Redesigning a Minibinder against a BTB Domain-Containing Protein

The target is a BTB domain-containing protein from the spider Caerostris extrusa; the sequence may cover only one domain of it. BTB domains are widely known as protein-protein interaction modules.

Target sequence: MNYGFIPPQTANACLPDLKLAENTTATTNPSAPSVLKRDIELMLHENVLCDVKLRTGAETFPAHWFILSARSPVFRAMFQSDMKEKAQDCIHIEDADADTVRRLLLYMYTDECGDLQWESASLLYAAADKYQILSLKDECSFFLKANLDAANACEALMIADLHHDEHLKSTTSEFILKHAKEIFKSDEWIRLIQN

The starting design, and first template, is a helical minibinder of 86 residues.

Starting design: KKKKKKKKMKKLLKEFAALIFEIAFSAKPDDGDDEVKELEEAISNGDWKAAQEYFQELIDENVDEFSEETLAKILKFMEAMMEIYR

This is the structural model for those sequences.
């Protein structure tokens, strides 16, 4: 006897109120969309069902291949390659520090960047580009644009050029030209010329 | 490819020499002098240290008097150099 196997109802035959997000525009309940990501984030922090480790220096971060592969084409390709030859449970992150890896994981699990400073945003930007997490790259780029000043504009120009970020480059170029009398005499500019 | 990079460098150095001449002529139009040719030769030979020192001296002396167009040319030159050495 086959108990309980009922074909699923067609999703569109009785349209439940799937437009809850539209009805909550003015009084959006941050708890409703954050419940799922909070539950998944807790699995990360409590090391529940983790099947891979990210290693940077002496620190190791347990994580889930499913999440990494869903959020990063680079991690997805790594997983697919490992499945063909042998399982790998440790990924070495050679060019990012522990804070950057922690922030990268936070973003992949939650879409949240946390509190950024210029240095942490710059490092996270590079990691986001390397692992092809384009939405994170865009958020870091937005932070860099919003926090340009005379002391960091030359660095921002180098970052934009290295990573082919046309919007960051255009914004930074406009800032440099607006402040050219100061920036073209600065130590940062001179070091850029001495390239 | 090395050939493509050398061709881009040669074009950039020609544009740099033209920019320097424009700036120097704006500040002191009475000179068709050998210093521009020596600088062009230094750039062609890869004496970047000499070229950057001359370039920065022009900026230091004249940046307050440069037009927006000239400032943009200076920045575009720097961006082009970054692309070549990327």

Every structure and every outcome here comes from computation; no affinity has been measured.

In the modelled complex, the binder lays its helices 3 and 4 against helices near the target's C-terminal end. From binder helix 3, Q52 and F55 meet the target's I193, Q56 hydrogen-bonds to W189 and to the backbone of F184, and I59 and V63 cover F184. From binder helix 4, L71, A72, I74, L75, M78 and M82 fill a largely nonpolar stretch running from A180 and L177 to L192 and L157. Charge works at the edges: binder E79 hydrogen-bonds to target S173, and binder R86 forms a salt bridge with target D161. Each design below changes the current template, and a mutation is kept only if the prediction improves.

1. Problem: I'm tempted to drop the triple mutation Q52L, L71K, Y85T from the panel. On the template, Q52 touches target I193 and Q194, L71 covers A180 and F184, and Y85 only grazes N195. Would dropping it mean missing a better binder? Solution: No, drop it; predicted binding declines sharply. The model finds no trustworthy placement for this variant, so no new contacts can be read. One plausible cost is L71K, which sets a charge against nonpolar A180 and F184, but the three mutations are not separated. The template stays.

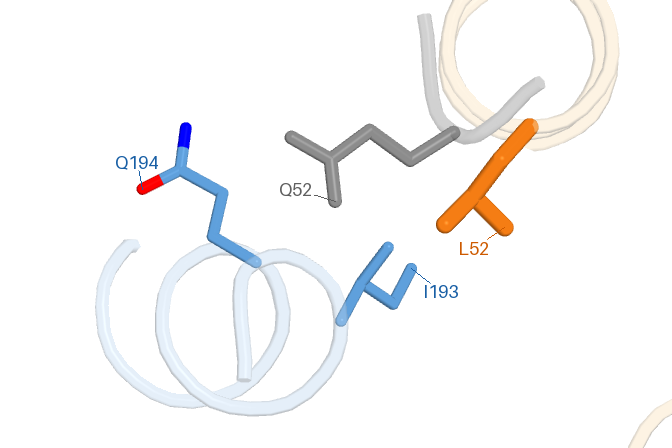
Close-up of Q52L near target residues I193 and Q194, with the variant laid onto the earlier design's pose; the old side chain is gray, the new one orange and the target's residues blue. Throughout, dashed lines are the polar contacts of just the one model drawn; a bond that most other predictions lack is treated as absent in the text.

2. Problem: L71 sits on binder helix 4, its nonpolar side chain against target A180 and F184. Should L71N, alone, be considered a gain-of-binding variant? Solution: No, it is predicted to lose binding, and by a wide margin. Again the model cannot place the binder reliably. Asparagine is polar where leucine is greasy, which may matter on this template, though there are no contacts to confirm it. The template stays.

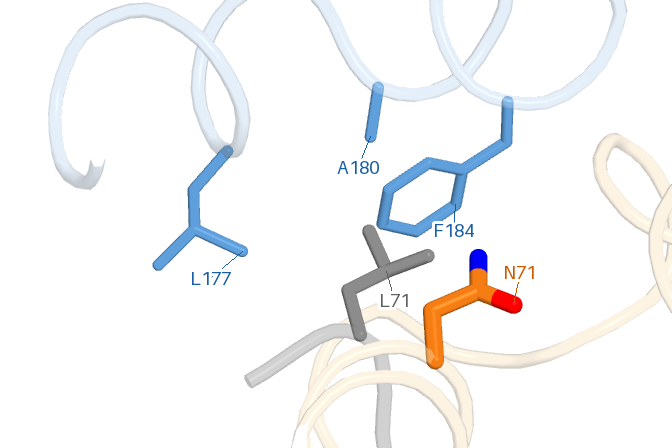
Close-up of L71N near target residues L177, A180 and F184, with the variant laid onto the earlier design's pose.

3. Problem: Describe how the Q52I, L75W, E79Y variant binds the target compared with the template. Q52 touches I193 and Q194; L75 nestles among S173, I176 and L177; E79 hydrogen-bonds to S173 and lies along L157 and K169. Solution: It is predicted to bind far more weakly than the reference, with no dependable pose to inspect. Tryptophan is much larger than leucine and may not fit at position 75, but any of the three mutations could be responsible. The template stays.

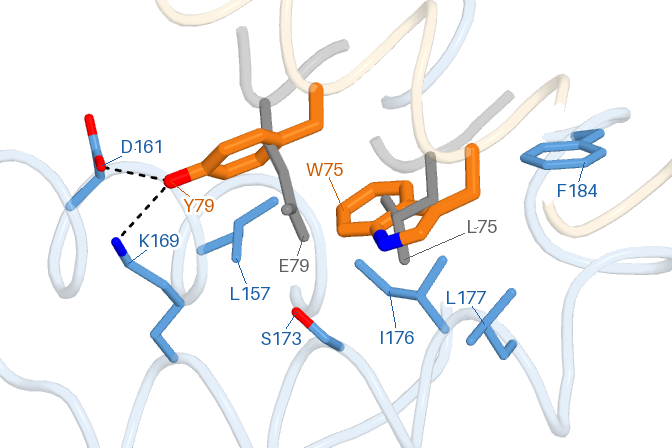
Close-up of L75W and E79Y near target residues including S173, I176, L177 and K169.

4. Problem: The next design combines F55L, L75V and E79K. F55 covers target I193, L75 contacts S173, I176 and L177, and E79 reaches L157, K169 and S173. Is binding to the target tightened or loosened? Solution: Loosened, and heavily, by the look of the prediction. The binding pose is not resolved with any confidence. E79K puts a positive charge near the target's own positive K169, a likely source of repulsion, yet the smaller side chains at 55 and 75 may contribute too. The template stays.

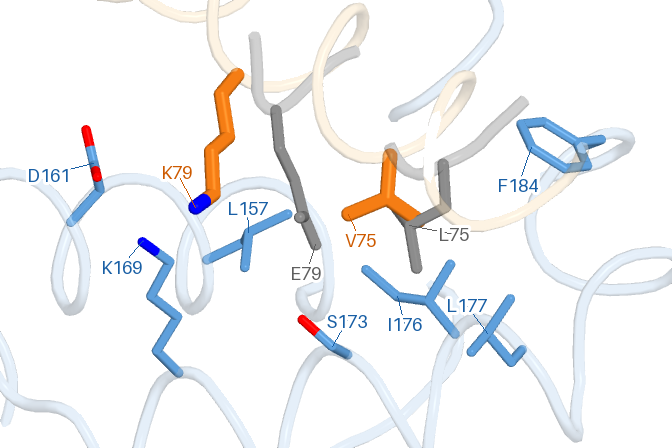
Close-up of L75V and E79K near target residues including L157, K169, S173 and L177.

5. Problem: I'm tempted to drop M82F from the panel. M82, near the end of binder helix 4, contacts target L157, M158, D161 and L192. Would that mean missing a better binder? Solution: No, drop it; binding is predicted to decline. F82 meets the same four residues, so the contacts do not explain the loss. Perhaps the rigid aromatic ring fits less easily than flexible methionine. The template stays.

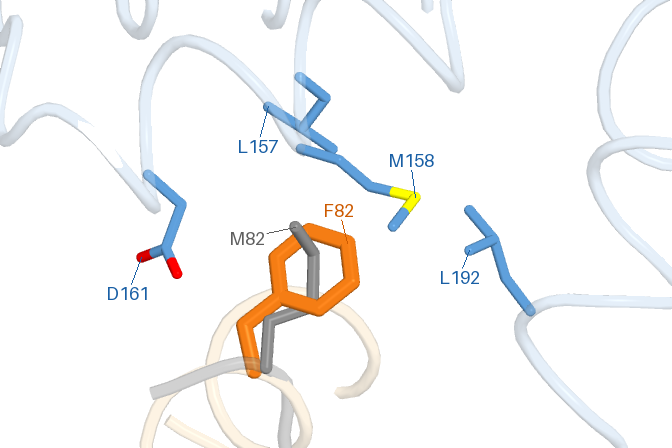
Close-up of M82F near target residues L157, M158, D161 and L192.

6. Problem: Y85, on the last turns of binder helix 4, just brushes target N195. Should Y85R be considered a gain-of-binding variant? Solution: Yes, it is predicted to gain binding. R85 hydrogen-bonds to the backbone of L192, I193 and N195, and also rests against the N195 side chain. The likely reason is that arginine is long and rich in hydrogen-bonding groups, so it can use a stretch of backbone that tyrosine leaves alone. Y85R is carried forward into the new template.

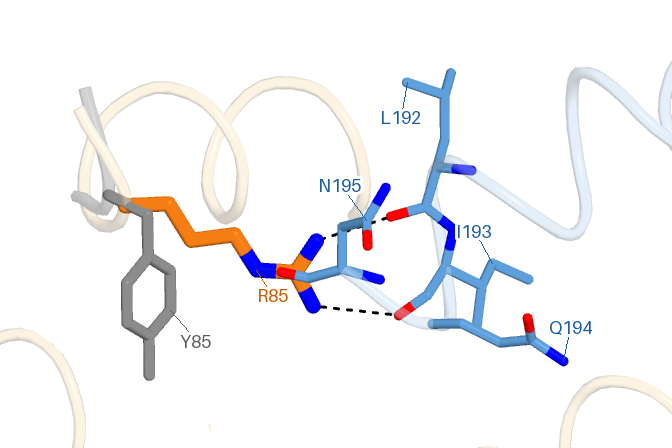
Close-up of Y85R near target residues L192, I193, Q194 and N195.

7. Problem: Describe how the V63I variant binds the target compared with the template. V63, on binder helix 3, touches K181, F184 and K185. Solution: It is predicted to bind just about as the reference does. I63 keeps K181 and F184 but lets go of K185. Isoleucine is only slightly larger than valine and equally nonpolar, which fits a small effect. The template, with V63, stays.

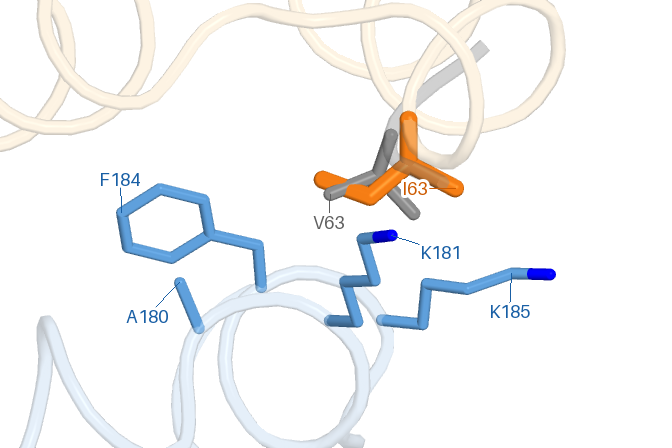
Close-up of V63I near target residues A180, K181, F184 and K185.

8. Problem: Three neighbors on binder helix 3 change at once: I59V, V63A and D64N. I59 covers target F184, V63 touches K181, F184 and K185, and D64 forms a salt bridge with K185. Is binding tightened or loosened? Solution: Loosened, severely, by the look of the prediction, and the model no longer commits to a pose. D64N removes the negative charge that pairs with K185, a reasonable suspect, but the trimmed side chains at 59 and 63 cannot be excluded. The template stays.

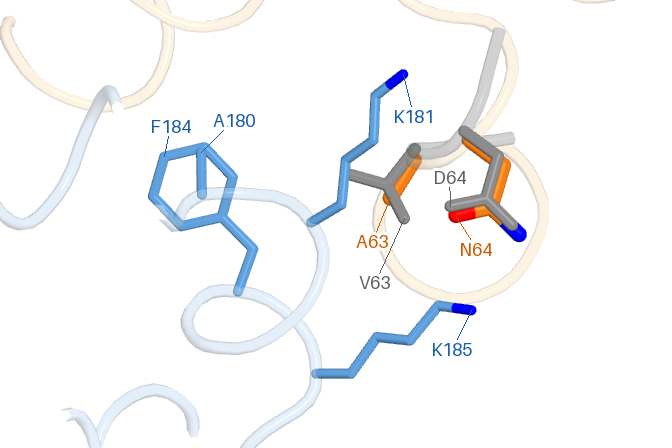
Close-up of V63A and D64N near target residues A180, K181, F184 and K185.

9. Problem: I'm tempted to drop K4E, M78Q, M82F from the panel. K4, on binder helix 1, has no lasting target contact; M78 covers W189, L192 and I193; M82 touches L157, M158 and D161. Would that mean missing a better binder? Solution: No, drop it; binding is predicted to decline. E4 still touches nothing steadily. Q78 loses L192, F82 trades M158 for L192, and the unchanged Q52 and F55 both lose I193. Polar glutamine probably suits this nonpolar patch less than methionine, though the blame is shared among the mutations. The template stays.

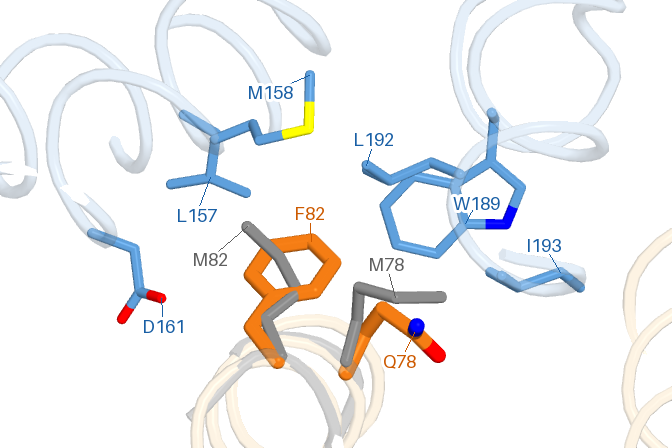
Close-up of M82F and M78Q near target residues including L157, M158, W189 and L192.

10. Problem: Should D31T, Q52L, D60N be considered a gain-of-binding variant? D31 lies in a binder loop without steady target contact, Q52 touches I193, and D60 skims F184 and K185. Solution: Yes, it is predicted to gain binding. L52 still meets I193, while T31 and N60 behave much as their predecessors did. Elsewhere, L75 now reaches W189 and M81 reaches I193. Leucine against isoleucine is a sound nonpolar match, but the gain belongs to the set until the mutations are tested apart. All three join Y85R in the new template.

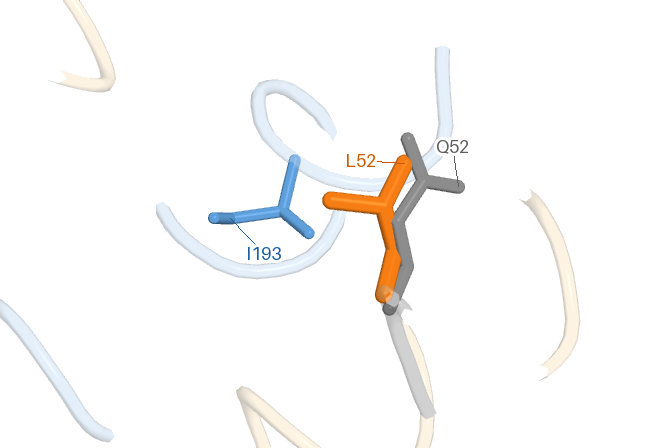
Close-up of Q52L near target residue I193.

11. Problem: Describe how the Q56E, L75I, R86Y variant binds the target compared with the template. Q56 hydrogen-bonds to W189 and to the F184 backbone and touches I190; L75 contacts S173, I176, L177 and W189; R86 pairs with D161 and hydrogen-bonds to H164. Solution: It is predicted to bind far more weakly than the reference, and its pose cannot be trusted. R86Y discards the positive charge that answers D161, one probable cost among three untested ones. The template stays.

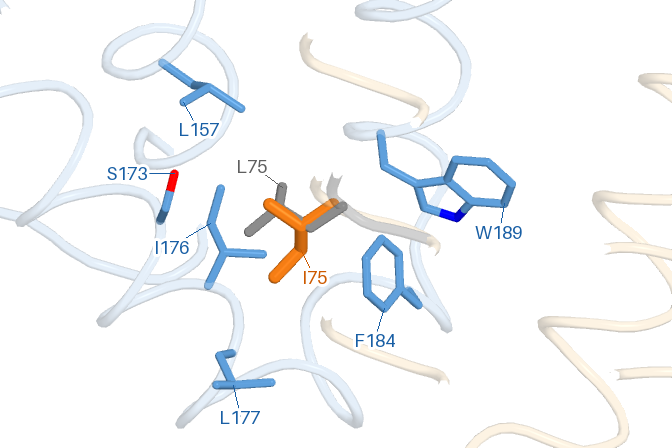
Close-up of L75I near target residues including S173, I176, L177 and W189.

12. Problem: With Q56W, D64Q, L75N, is binding to the target tightened or loosened? Q56 makes the hydrogen bonds to W189 and the F184 backbone, D64 lightly touches K181 and K185, and L75 sits among S173, I176, L177 and W189. Solution: Loosened, by a large margin, in the prediction, with no credible pose left. L75N places a polar group in a mostly nonpolar pocket, which may hurt, but the other two mutations are equally open to suspicion. The template stays.

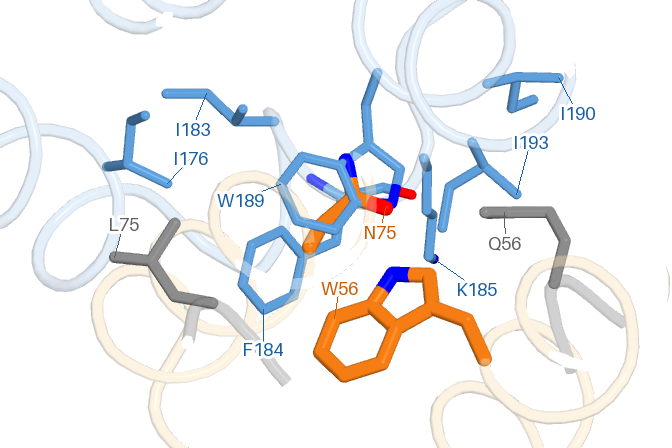
Close-up of Q56W and L75N near target residues including I176, F184, W189 and I190, with the variant laid onto the earlier design's pose.

13. Problem: I'm tempted to drop V63A, now on its own, from the panel. V63 touches K181, F184 and K185. Would that mean missing a better binder? Solution: No, it is predicted to bind about the same. A63 merely skims K181 and K185, but its neighbor D64 forms a salt bridge with K185 and a hydrogen bond from its own backbone to K181, and L71 now touches K181. These gains may offset the smaller side chain. The template stays.

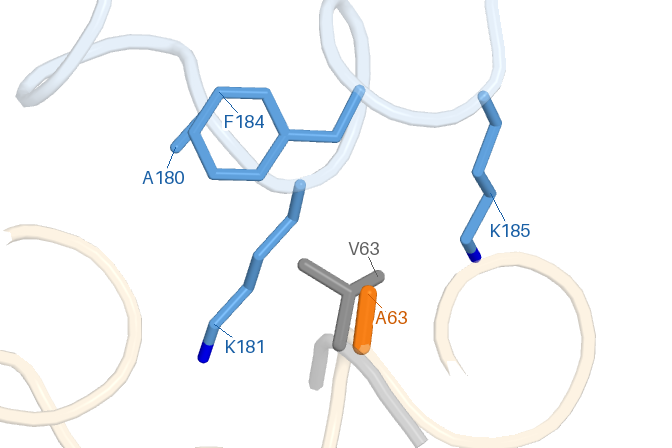
Close-up of V63A near target residues A180, K181, F184 and K185.

14. Problem: L71N returns, this time on the improved template, where L71 again covers A180 and F184. Should it be considered a gain-of-binding variant? Solution: No, binding is predicted to be neutral. N71 keeps both contacts. The same mutation fared far worse on the starting design, so its effect seems to depend on the rest of the binder; the contacts do not show why. The template stays.

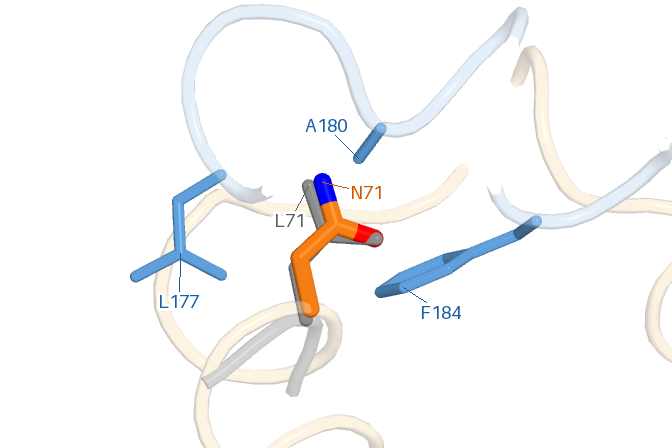
Close-up of L71N near target residues L177, A180 and F184.

15. Problem: Describe how V63I binds on this newer template, where V63 meets K181, F184 and K185. Solution: It is predicted to bind much as the reference does. I63 keeps all three contacts, although R86, at a distance, loses its hydrogen bond to H164. Valine and isoleucine are close in size and polarity, so near-equivalence is unsurprising. The template stays.

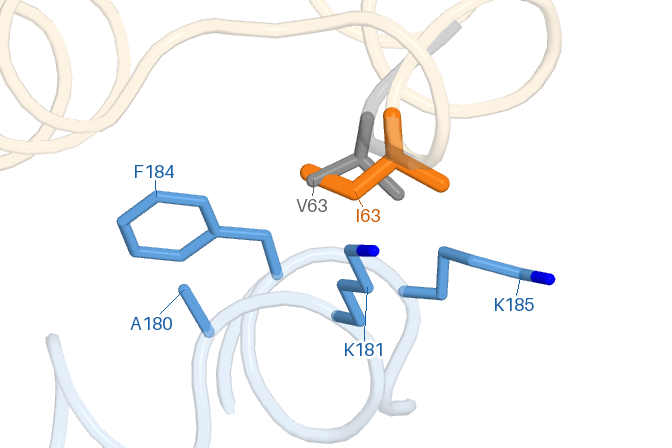
Close-up of V63I near target residues A180, K181, F184 and K185.

16. Problem: With E79L, is binding to the target tightened or loosened? E79, on binder helix 4, touches K169 and hydrogen-bonds to S173. Solution: Seemingly neither, according to the prediction. L79 touches L157 and K169 but gives up the S173 hydrogen bond, and M81 loses I193. A new nonpolar contact may roughly balance the lost polar one. The template stays.

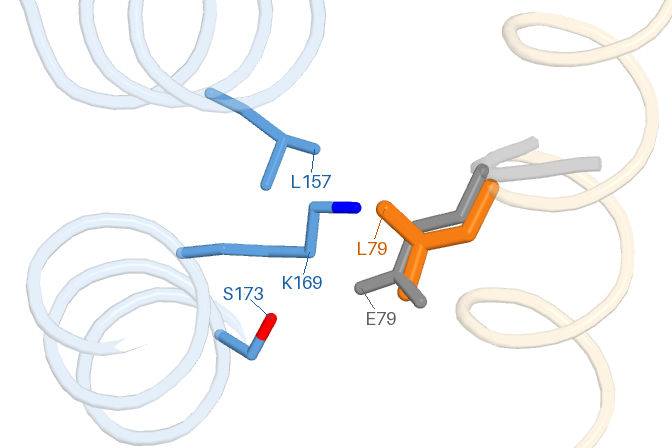
Close-up of E79L near target residues L157, K169 and S173.

The best design overall is therefore the starting binder with Y85R, D31T, Q52L and D60N, predicted to be far better than the start.

Final design: KKKKKKKKMKKLLKEFAALIFEIAFSAKPDTGDDEVKELEEAISNGDWKAALEYFQELINENVDEFSEETLAKILKFMEAMMEIRR

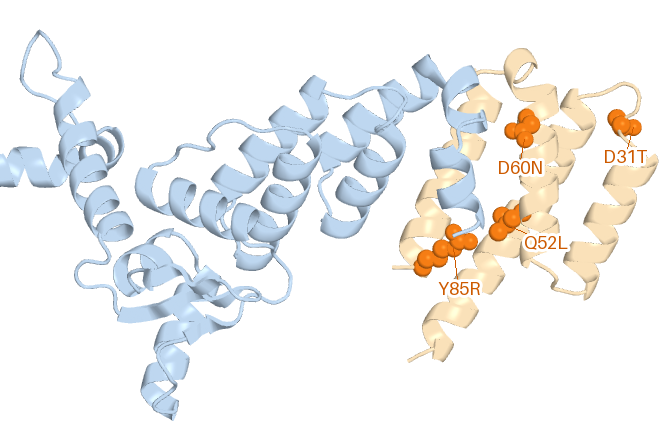
The whole final complex, with the target pale blue, the binder pale orange and the side chains that differ from the start as orange spheres.

What does this target want from a binder? The predictions favor a nonpolar face on binder helices 3 and 4, set against target L177, F184, W189, L192 and I193. Leucine at 75 looks worth keeping: tryptophan, valine, isoleucine and asparagine all appear in designs that fall far behind, though never alone. At 82, methionine is favored over phenylalanine, which loses ground alone and in combination. At 52, leucine is acceptable and may help.

Around that face, the predictions favor well-placed polar groups. Arginine at 85 has the clearest support, since it improves the prediction by itself through hydrogen bonds to the target's backbone. Glutamine at 56 and arginine at 86 are sensible to retain for their bonds to F184, W189, D161 and H164, although their replacements were only tried in groups. An acid at 64 suits K185, with the same caution.

Some positions are forgiving. Position 63 accepts valine, isoleucine or alanine, and 79 accepts glutamate or leucine, while lysine or tyrosine there appears only in failing combinations. Position 71 tolerates asparagine on the improved template but not on the starting one, so leucine is the safer choice. Above all, avoid changing several contact residues at once: such designs often lose their predicted pose, and they leave the cause unknown.